The target is hypoxanthine phosphoribosyltransferase from Myxococcota.

Target sequence: MAERVVTLLSAEQIATRVQELGRTIAADYKDRPLVMVAVLKGSFIFAADLARAVDLYDCRIDFLATRSYGEGTESSGVVQITHDLSRPIEGQDVLIVEDIVDTGLTLAHLLELLRTRRPRSIRICSLLHKPARSKVDVKIDYLGFTIEDRFVVGYGLDFAERYRNLPYLGVVERDLRGVTAPSPHTACGGWGPHHLTPGGPRRGPGRRGRAGCAGRGSRRRRRRTSRRRAGR

Starting minibinder sequence: SVKERLQEMWMELNLDVQDYEKEGPDPEAAALHRELFDIYNDLKGLEDRPEDAERLRRVQERLERVRRRLEEWEARN

Every structure and binding outcome described here comes from computational prediction rather than measurement.

The first variant combines L15W, Q18M, H33Q and N77Y, and its predicted affinity is lower than that of the starting design. In binder helix 1, Leu15 rests against target Val172, Glu173 and Arg174, while Gln18 hydrogen-bonds to the Val172 backbone. Trp15 reaches target Met1 and Glu3 and bonds to that backbone itself, but Met18 only grazes the strand. Gln33 gains a bond to the backbone of target Asp149, and position 77 stays out of contact. The new contacts may not make up for losing the polar side chain of Gln18.

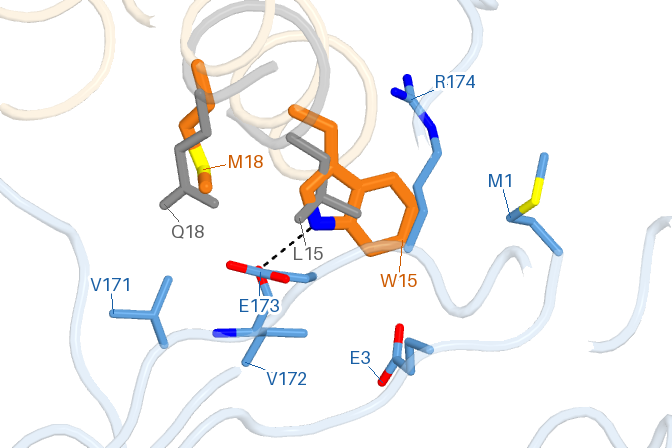
L15W and Q18M near target Met1, Glu3 and Val171 to Arg174, with old side chains gray, new ones orange and target residues blue. Dashes in these pictures mark polar contacts in a single prediction; the text counts only contacts that most of the models share.

With E23P, D42G, R49H and D52E, computed binding is essentially unchanged. Binder position 23 makes no lasting contact, and Asp42 and Asp52 only skim the target. His49 removes a positive charge that sat near target Arg67, but the set brings no net benefit, so the starting design stays.

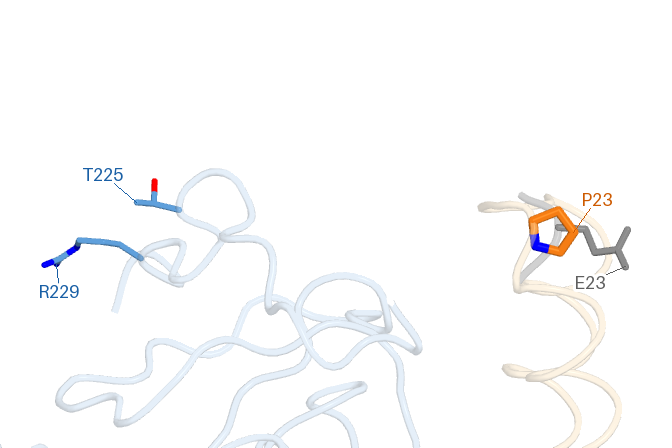
E23P with target Thr225 and Arg229.

D16G and Q18Y together are expected to reduce affinity sharply. Gly16 cannot keep the salt bridge from binder Asp16 to target Arg174, and glycine also tends to destabilize helices. Tyr18 lies against target Arg150 instead of bonding to the Val172 backbone. Helix 1 thus loses polar anchors, and binder Phe37 slides from target Asp149, Arg150 and Phe151 toward Asp102 and Thr103.

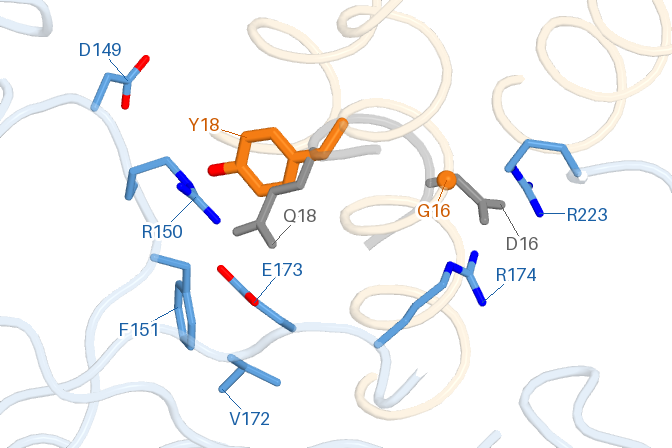
Q18Y and D16G with target Asp149 to Phe151 and Val172 to Arg174.

The next variant carries N14T, Y20V, Y40I and R55H, and the modelled interaction gets weaker. Tyr40, in binder helix 2, lies against target Phe151 and Phe159, whereas the shorter Ile40 hardly reaches this aromatic patch. Binder Thr14 picks up contact with those rings, His55 keeps contact with target Tyr69, and position 20 stays clear. Losing the broad tyrosine ring is a plausible cause.

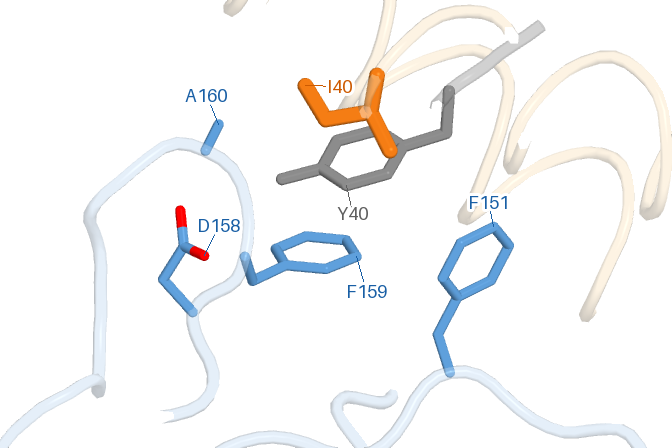
Y40I beside target Phe151 and Asp158 to Ala160.

When W10M, H33D, R55K and R65N are introduced, the modelled interface deteriorates markedly. Binder Trp10 spans target Phe151 and Phe159, but Met10 reaches only Phe159. Binder Asp33 forms a salt bridge with target Arg133, yet also puts a negative charge beside Asp149. Lys55 still meets target Tyr69, and position 65 makes no contact. Reduced aromatic coverage and charge repulsion could both contribute.

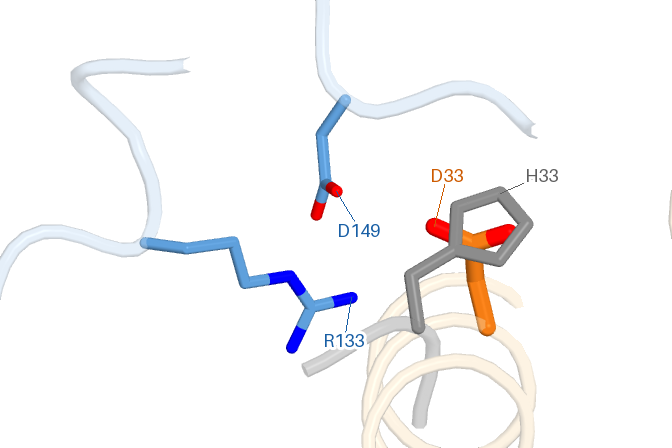
H33D with target Arg133 and Asp149.

Computed binding goes down with D19W and K22Y. Binder Asp19 shares target Arg174 with Asp16, and tryptophan trades that salt bridge for contact with target Leu176 and Arg207. Tyr22 meets target His194, where Lys22 only brushed Glu173. The added bulk seems a poor substitute for a matched pair of charges.

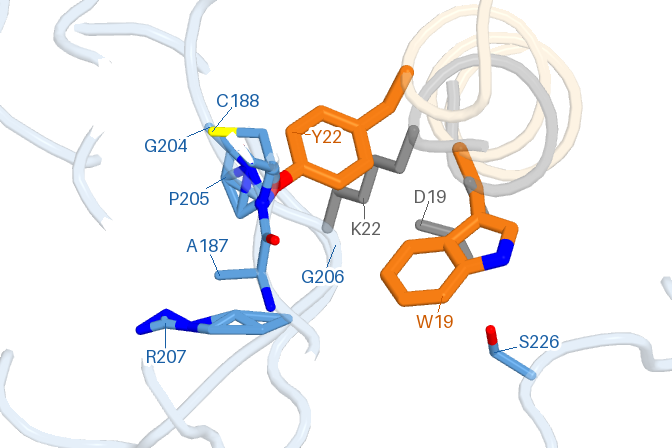
K22Y and D19W near target Ala187, Cys188 and Gly204 to Arg207, with the old binder overlaid on the new pose.

A variant with M11W and R65L has lower predicted affinity. Binder Met11 fits against target Phe151, Phe159 and Val172. Trp11 keeps these partners, adds Tyr163 and hydrogen-bonds to Glu3, but the binder shifts and its Gln7 leaves target Ala160. Since position 65 is out of contact, the rigid indole may fit less well than flexible methionine, although the contacts alone do not explain the decline.

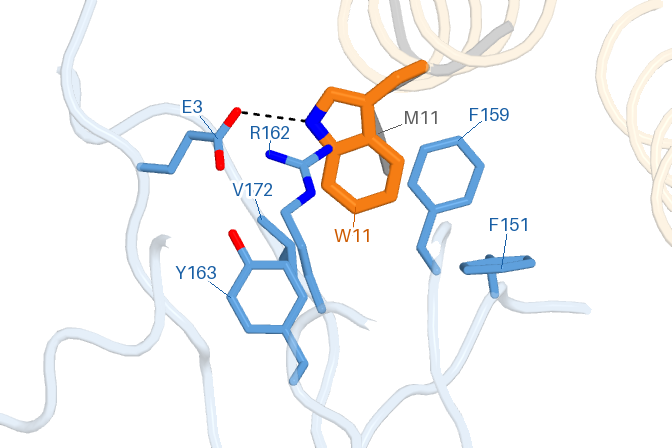
M11W among target Glu3, Phe151, Phe159, Tyr163 and Val172.

Pairing D16H with E74V makes the modelled interaction much weaker. No reliable binding arrangement emerges, so the new contacts cannot be read. Binder Glu74 had only a marginal contact with target Arg224, which makes the loss of the negative charge that Asp16 presents to target Arg174 the likelier cause.

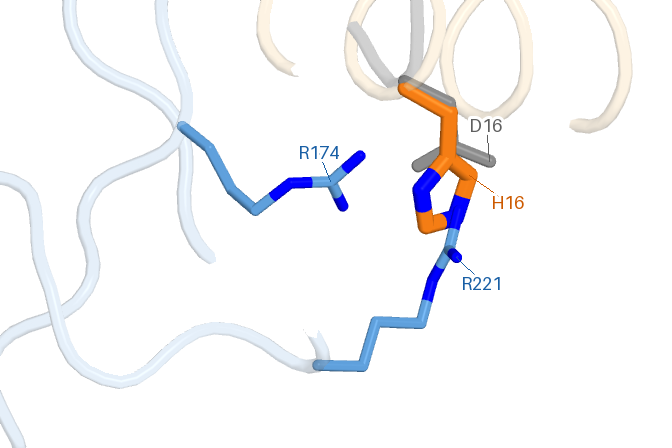
D16H with target Arg174 and Arg221, the variant being overlaid on the earlier design's pose.

F37M and K44S together are expected to enhance affinity. In helix 2, Phe37 touches target Arg133, Asp149, Arg150 and Phe151, while the slimmer Met37 keeps just Arg133 and Phe151. Nearby, binder His33 now settles against target Asp149 and hydrogen-bonds to its side chain and backbone. Position 44 makes no contact either way, so a reasonable inference is that methionine leaves room for His33 while preserving nonpolar contact. This variant becomes the best design so far, and both changes carry forward.

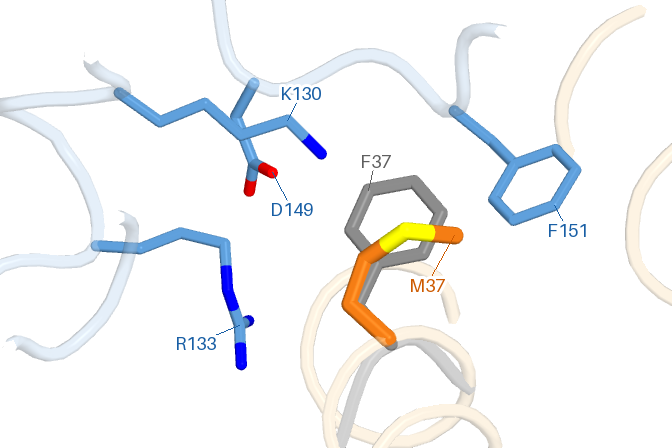
F37M with target Lys130, Arg133, Asp149 and Phe151, the old binder being overlaid on the new pose.

On this background, M11W, D19Y, M37Q and D38Q send computed binding steeply down. The complex cannot be modelled with confidence. The changes disturb the nonpolar contacts of binder Met11 and Met37 and remove the acids that pair Asp19 with target Arg174 and Asp38 with target Arg133 and Lys135. With both helices affected, no single change can be blamed.

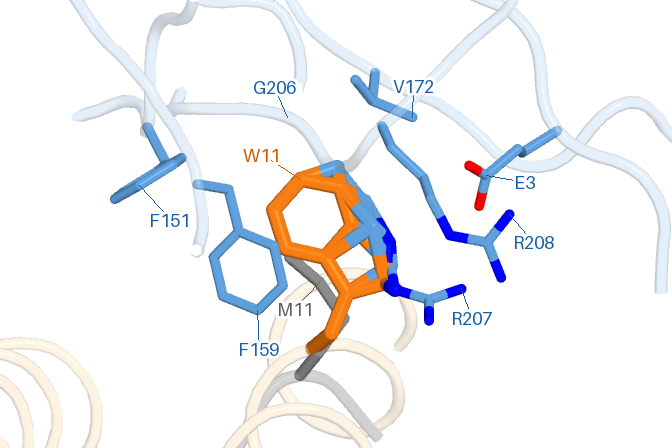
M11W with target Glu3, Phe151, Phe159 and Val172.

Predicted affinity is far lower with E12L, N14A, Y20H and R55K. Binder Leu12 touches target Met1 as Glu12 did, Ala14 loses a faint contact with Phe151, and His20 grazes Arg221. In helix 3, Lys55 lacks the hydrogen bond that Arg55 makes to target Ser68 in the best design so far. The binder adopts a different pose, and these modest local differences do not account for so large a drop.

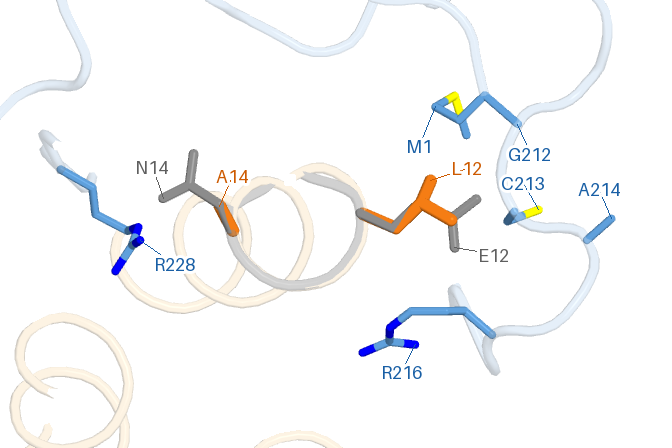
E12L and N14A near target Met1, Gly212 to Ala214 and Arg216, with the old binder overlaid on the new pose.

The combination R5F, G45T, R58H and R67S leaves the modelled interaction about as strong as before. Binder Gly45 scarcely meets the target, whereas Thr45 rests on target Ser68 and hydrogen-bonds to it. The replaced binder arginines had little or no contact. A side chain at position 45 can evidently reach the target, but this set offers no overall gain and is not kept.

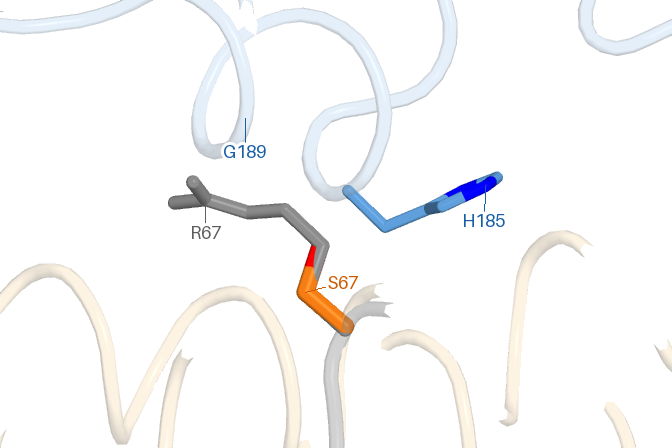
Binder change R67S near target His185 and Gly189, with the old binder overlaid on the new pose.

With R5Q, H33A, R62G and R67N, the modelled interface deteriorates. Ala33 gives up all the bonding between binder His33 and target Asp149, while the replaced arginines were at most marginal contacts. As the binder moves, its Met11 leaves target Phe151 and its Lys22 loses a salt bridge to Glu173. The result fits a useful role for His33, though glycine at position 62 may also loosen helix 3.

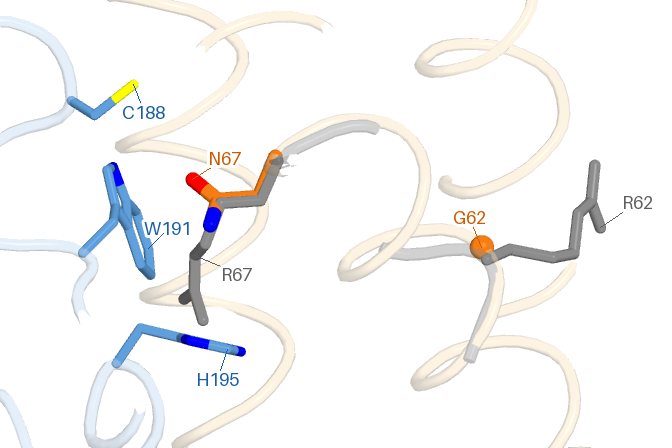
Binder changes R67N and R62G near target Cys188, Trp191 and His195, with the old binder overlaid on the new pose.

E21Q and A30D make no appreciable difference to predicted affinity. Neither binder position holds a steady contact before or after, so altering their charge probably matters little. The best design so far stays as it is.

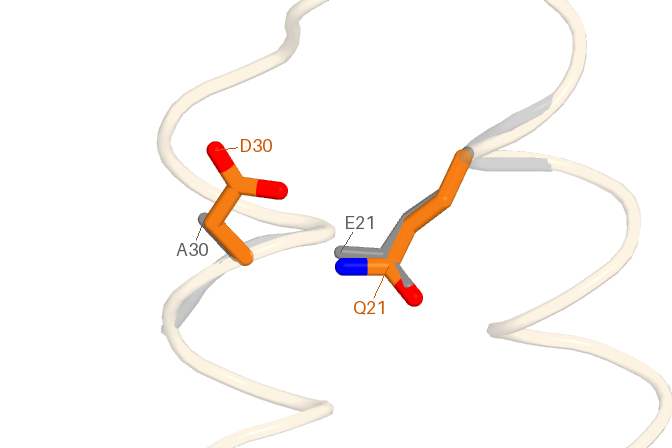
E21Q and A30D, with the old binder overlaid on the new pose and no target residue close enough to draw.

A variant bearing R5Y, D16T, D38M and E51K is expected to reduce affinity. Binder Thr16 still hydrogen-bonds to target Arg174 but lacks the charge for a salt bridge. Met38 abandons target Arg133 and Lys135 for target Glu74, and Lys51 brings a positive charge close to target Arg67. Position 5 stays clear. The pose changes, plausibly because the binder now complements these basic residues less well.

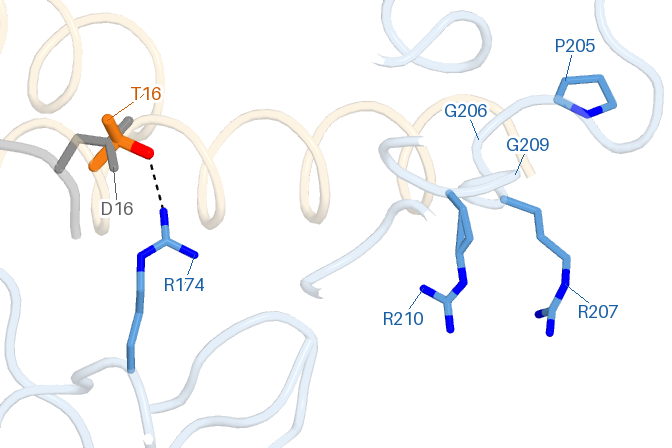
D16T with target Arg174, Arg207 and Arg210.

Computed binding holds roughly level with R49K and R55E, and neither is retained. Binder Lys49 no longer sits close to target Arg67, and Glu55 loses the hydrogen bond to target Ser68. Relief of repulsion may offset the lost bond, or both may matter little. The pose differs here too, so a new pose need not mean weaker predicted binding.

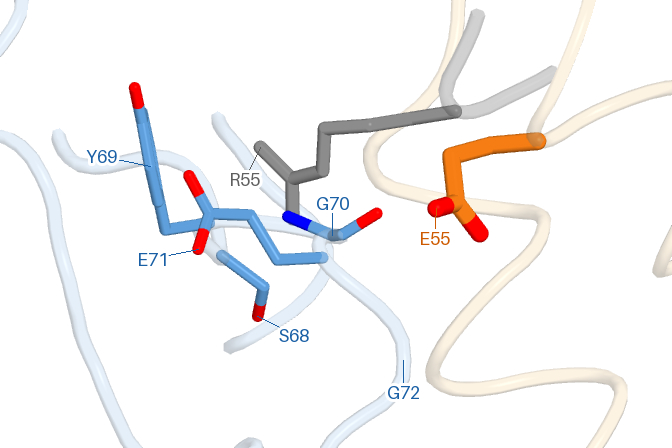
R55E beside target Ser68 to Gly72.

With E12D, N14H, E21Q and G45D, the modelled interaction gets stronger. Binder Asp12 makes a backbone hydrogen bond with target Arg174, in place of the contact between Glu12 and target Met1, and His14 rests on target Arg224. Asp45, at the end of helix 2, lies against target Arg67 and Ser68 and bonds to the serine's side chain and backbone. Binder Asp52 also gains a salt bridge to target Arg67.

An acid suits this basic spot, which may help explain why the earlier variant with Thr45 gained nothing, but the credit belongs to the set. Gln21 makes no contact and was part of a neutral pair before. All four changes carry forward into the new best design so far.

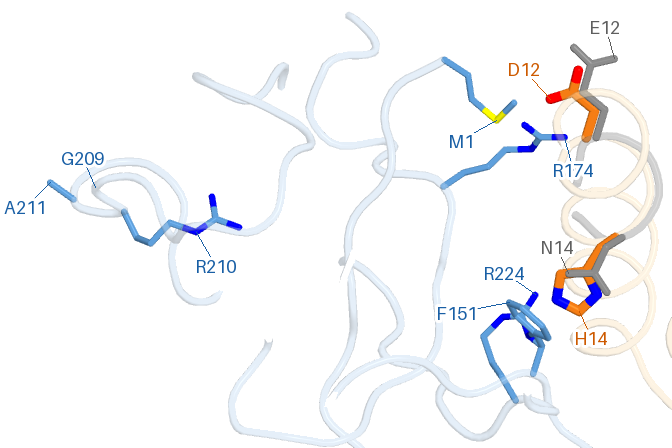
E12D and N14H with target Met1, Phe151, Arg174 and Arg224.

D12Y, L15W, M37N and D38I lower predicted affinity greatly. Binder Tyr12 loses the bond with target Arg174. Trp15 again bonds to the target Val172 backbone, while binder Gln18 loses its own bond there, suggesting that the two compete. In helix 2, Asn37 keeps target Arg133 but loses Phe151 and Thr225, and Ile38 cannot form the salt bridge to Arg133. Both helices appear to lose anchors at once.

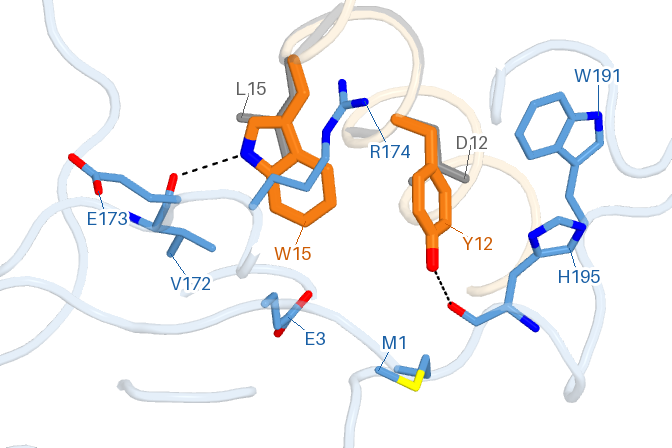
L15W and D12Y near target Met1, Glu3 and Val172 to Arg174, with the old binder overlaid on the new pose.

The best design overall carries E12D, N14H, E21Q, F37M, K44S and G45D. Its predicted affinity is far higher than that of the starting design, and its interface is modelled with confidence.

Final sequence: SVKERLQEMWMDLHLDVQDYQKEGPDPEAAALHRELMDIYNDLSDLEDRPEDAERLRRVQERLERVRRRLEEWEARN

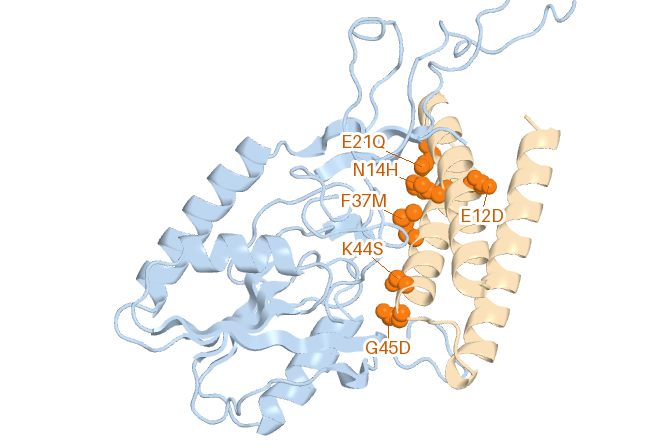
The whole final complex, with the target pale blue, the binder pale orange and side chains that differ from the start as orange spheres.

Because the changes came in groups, the lessons for single positions are inferences. The predictions favor a nonpolar core around target Phe151, Phe159 and Val172, built from aromatic Trp10 and Tyr40, flexible Met11 and Met37, and moderately sized Leu15 on the binder. Around it, they favor acids facing the target's arginines: binder Asp16 and Asp19 for Arg174, Asp38 for Arg133, and Asp45 and Asp52 near Arg67. They also favor hydrogen-bonding side chains, with binder Gln18 meeting the target Val172 backbone, His33 meeting Asp149 and Asp45 meeting Ser68.

The predictions argue against removing the acids at binder positions 16, 19 and 38, shrinking the rings at 10 and 40, replacing Gln18 or His33, putting tryptophan at 11 or 15, or making position 37 polar. Extra contacts from a bulky side chain do not by themselves raise predicted affinity against this target, which appears to prefer a close fit and matched charges.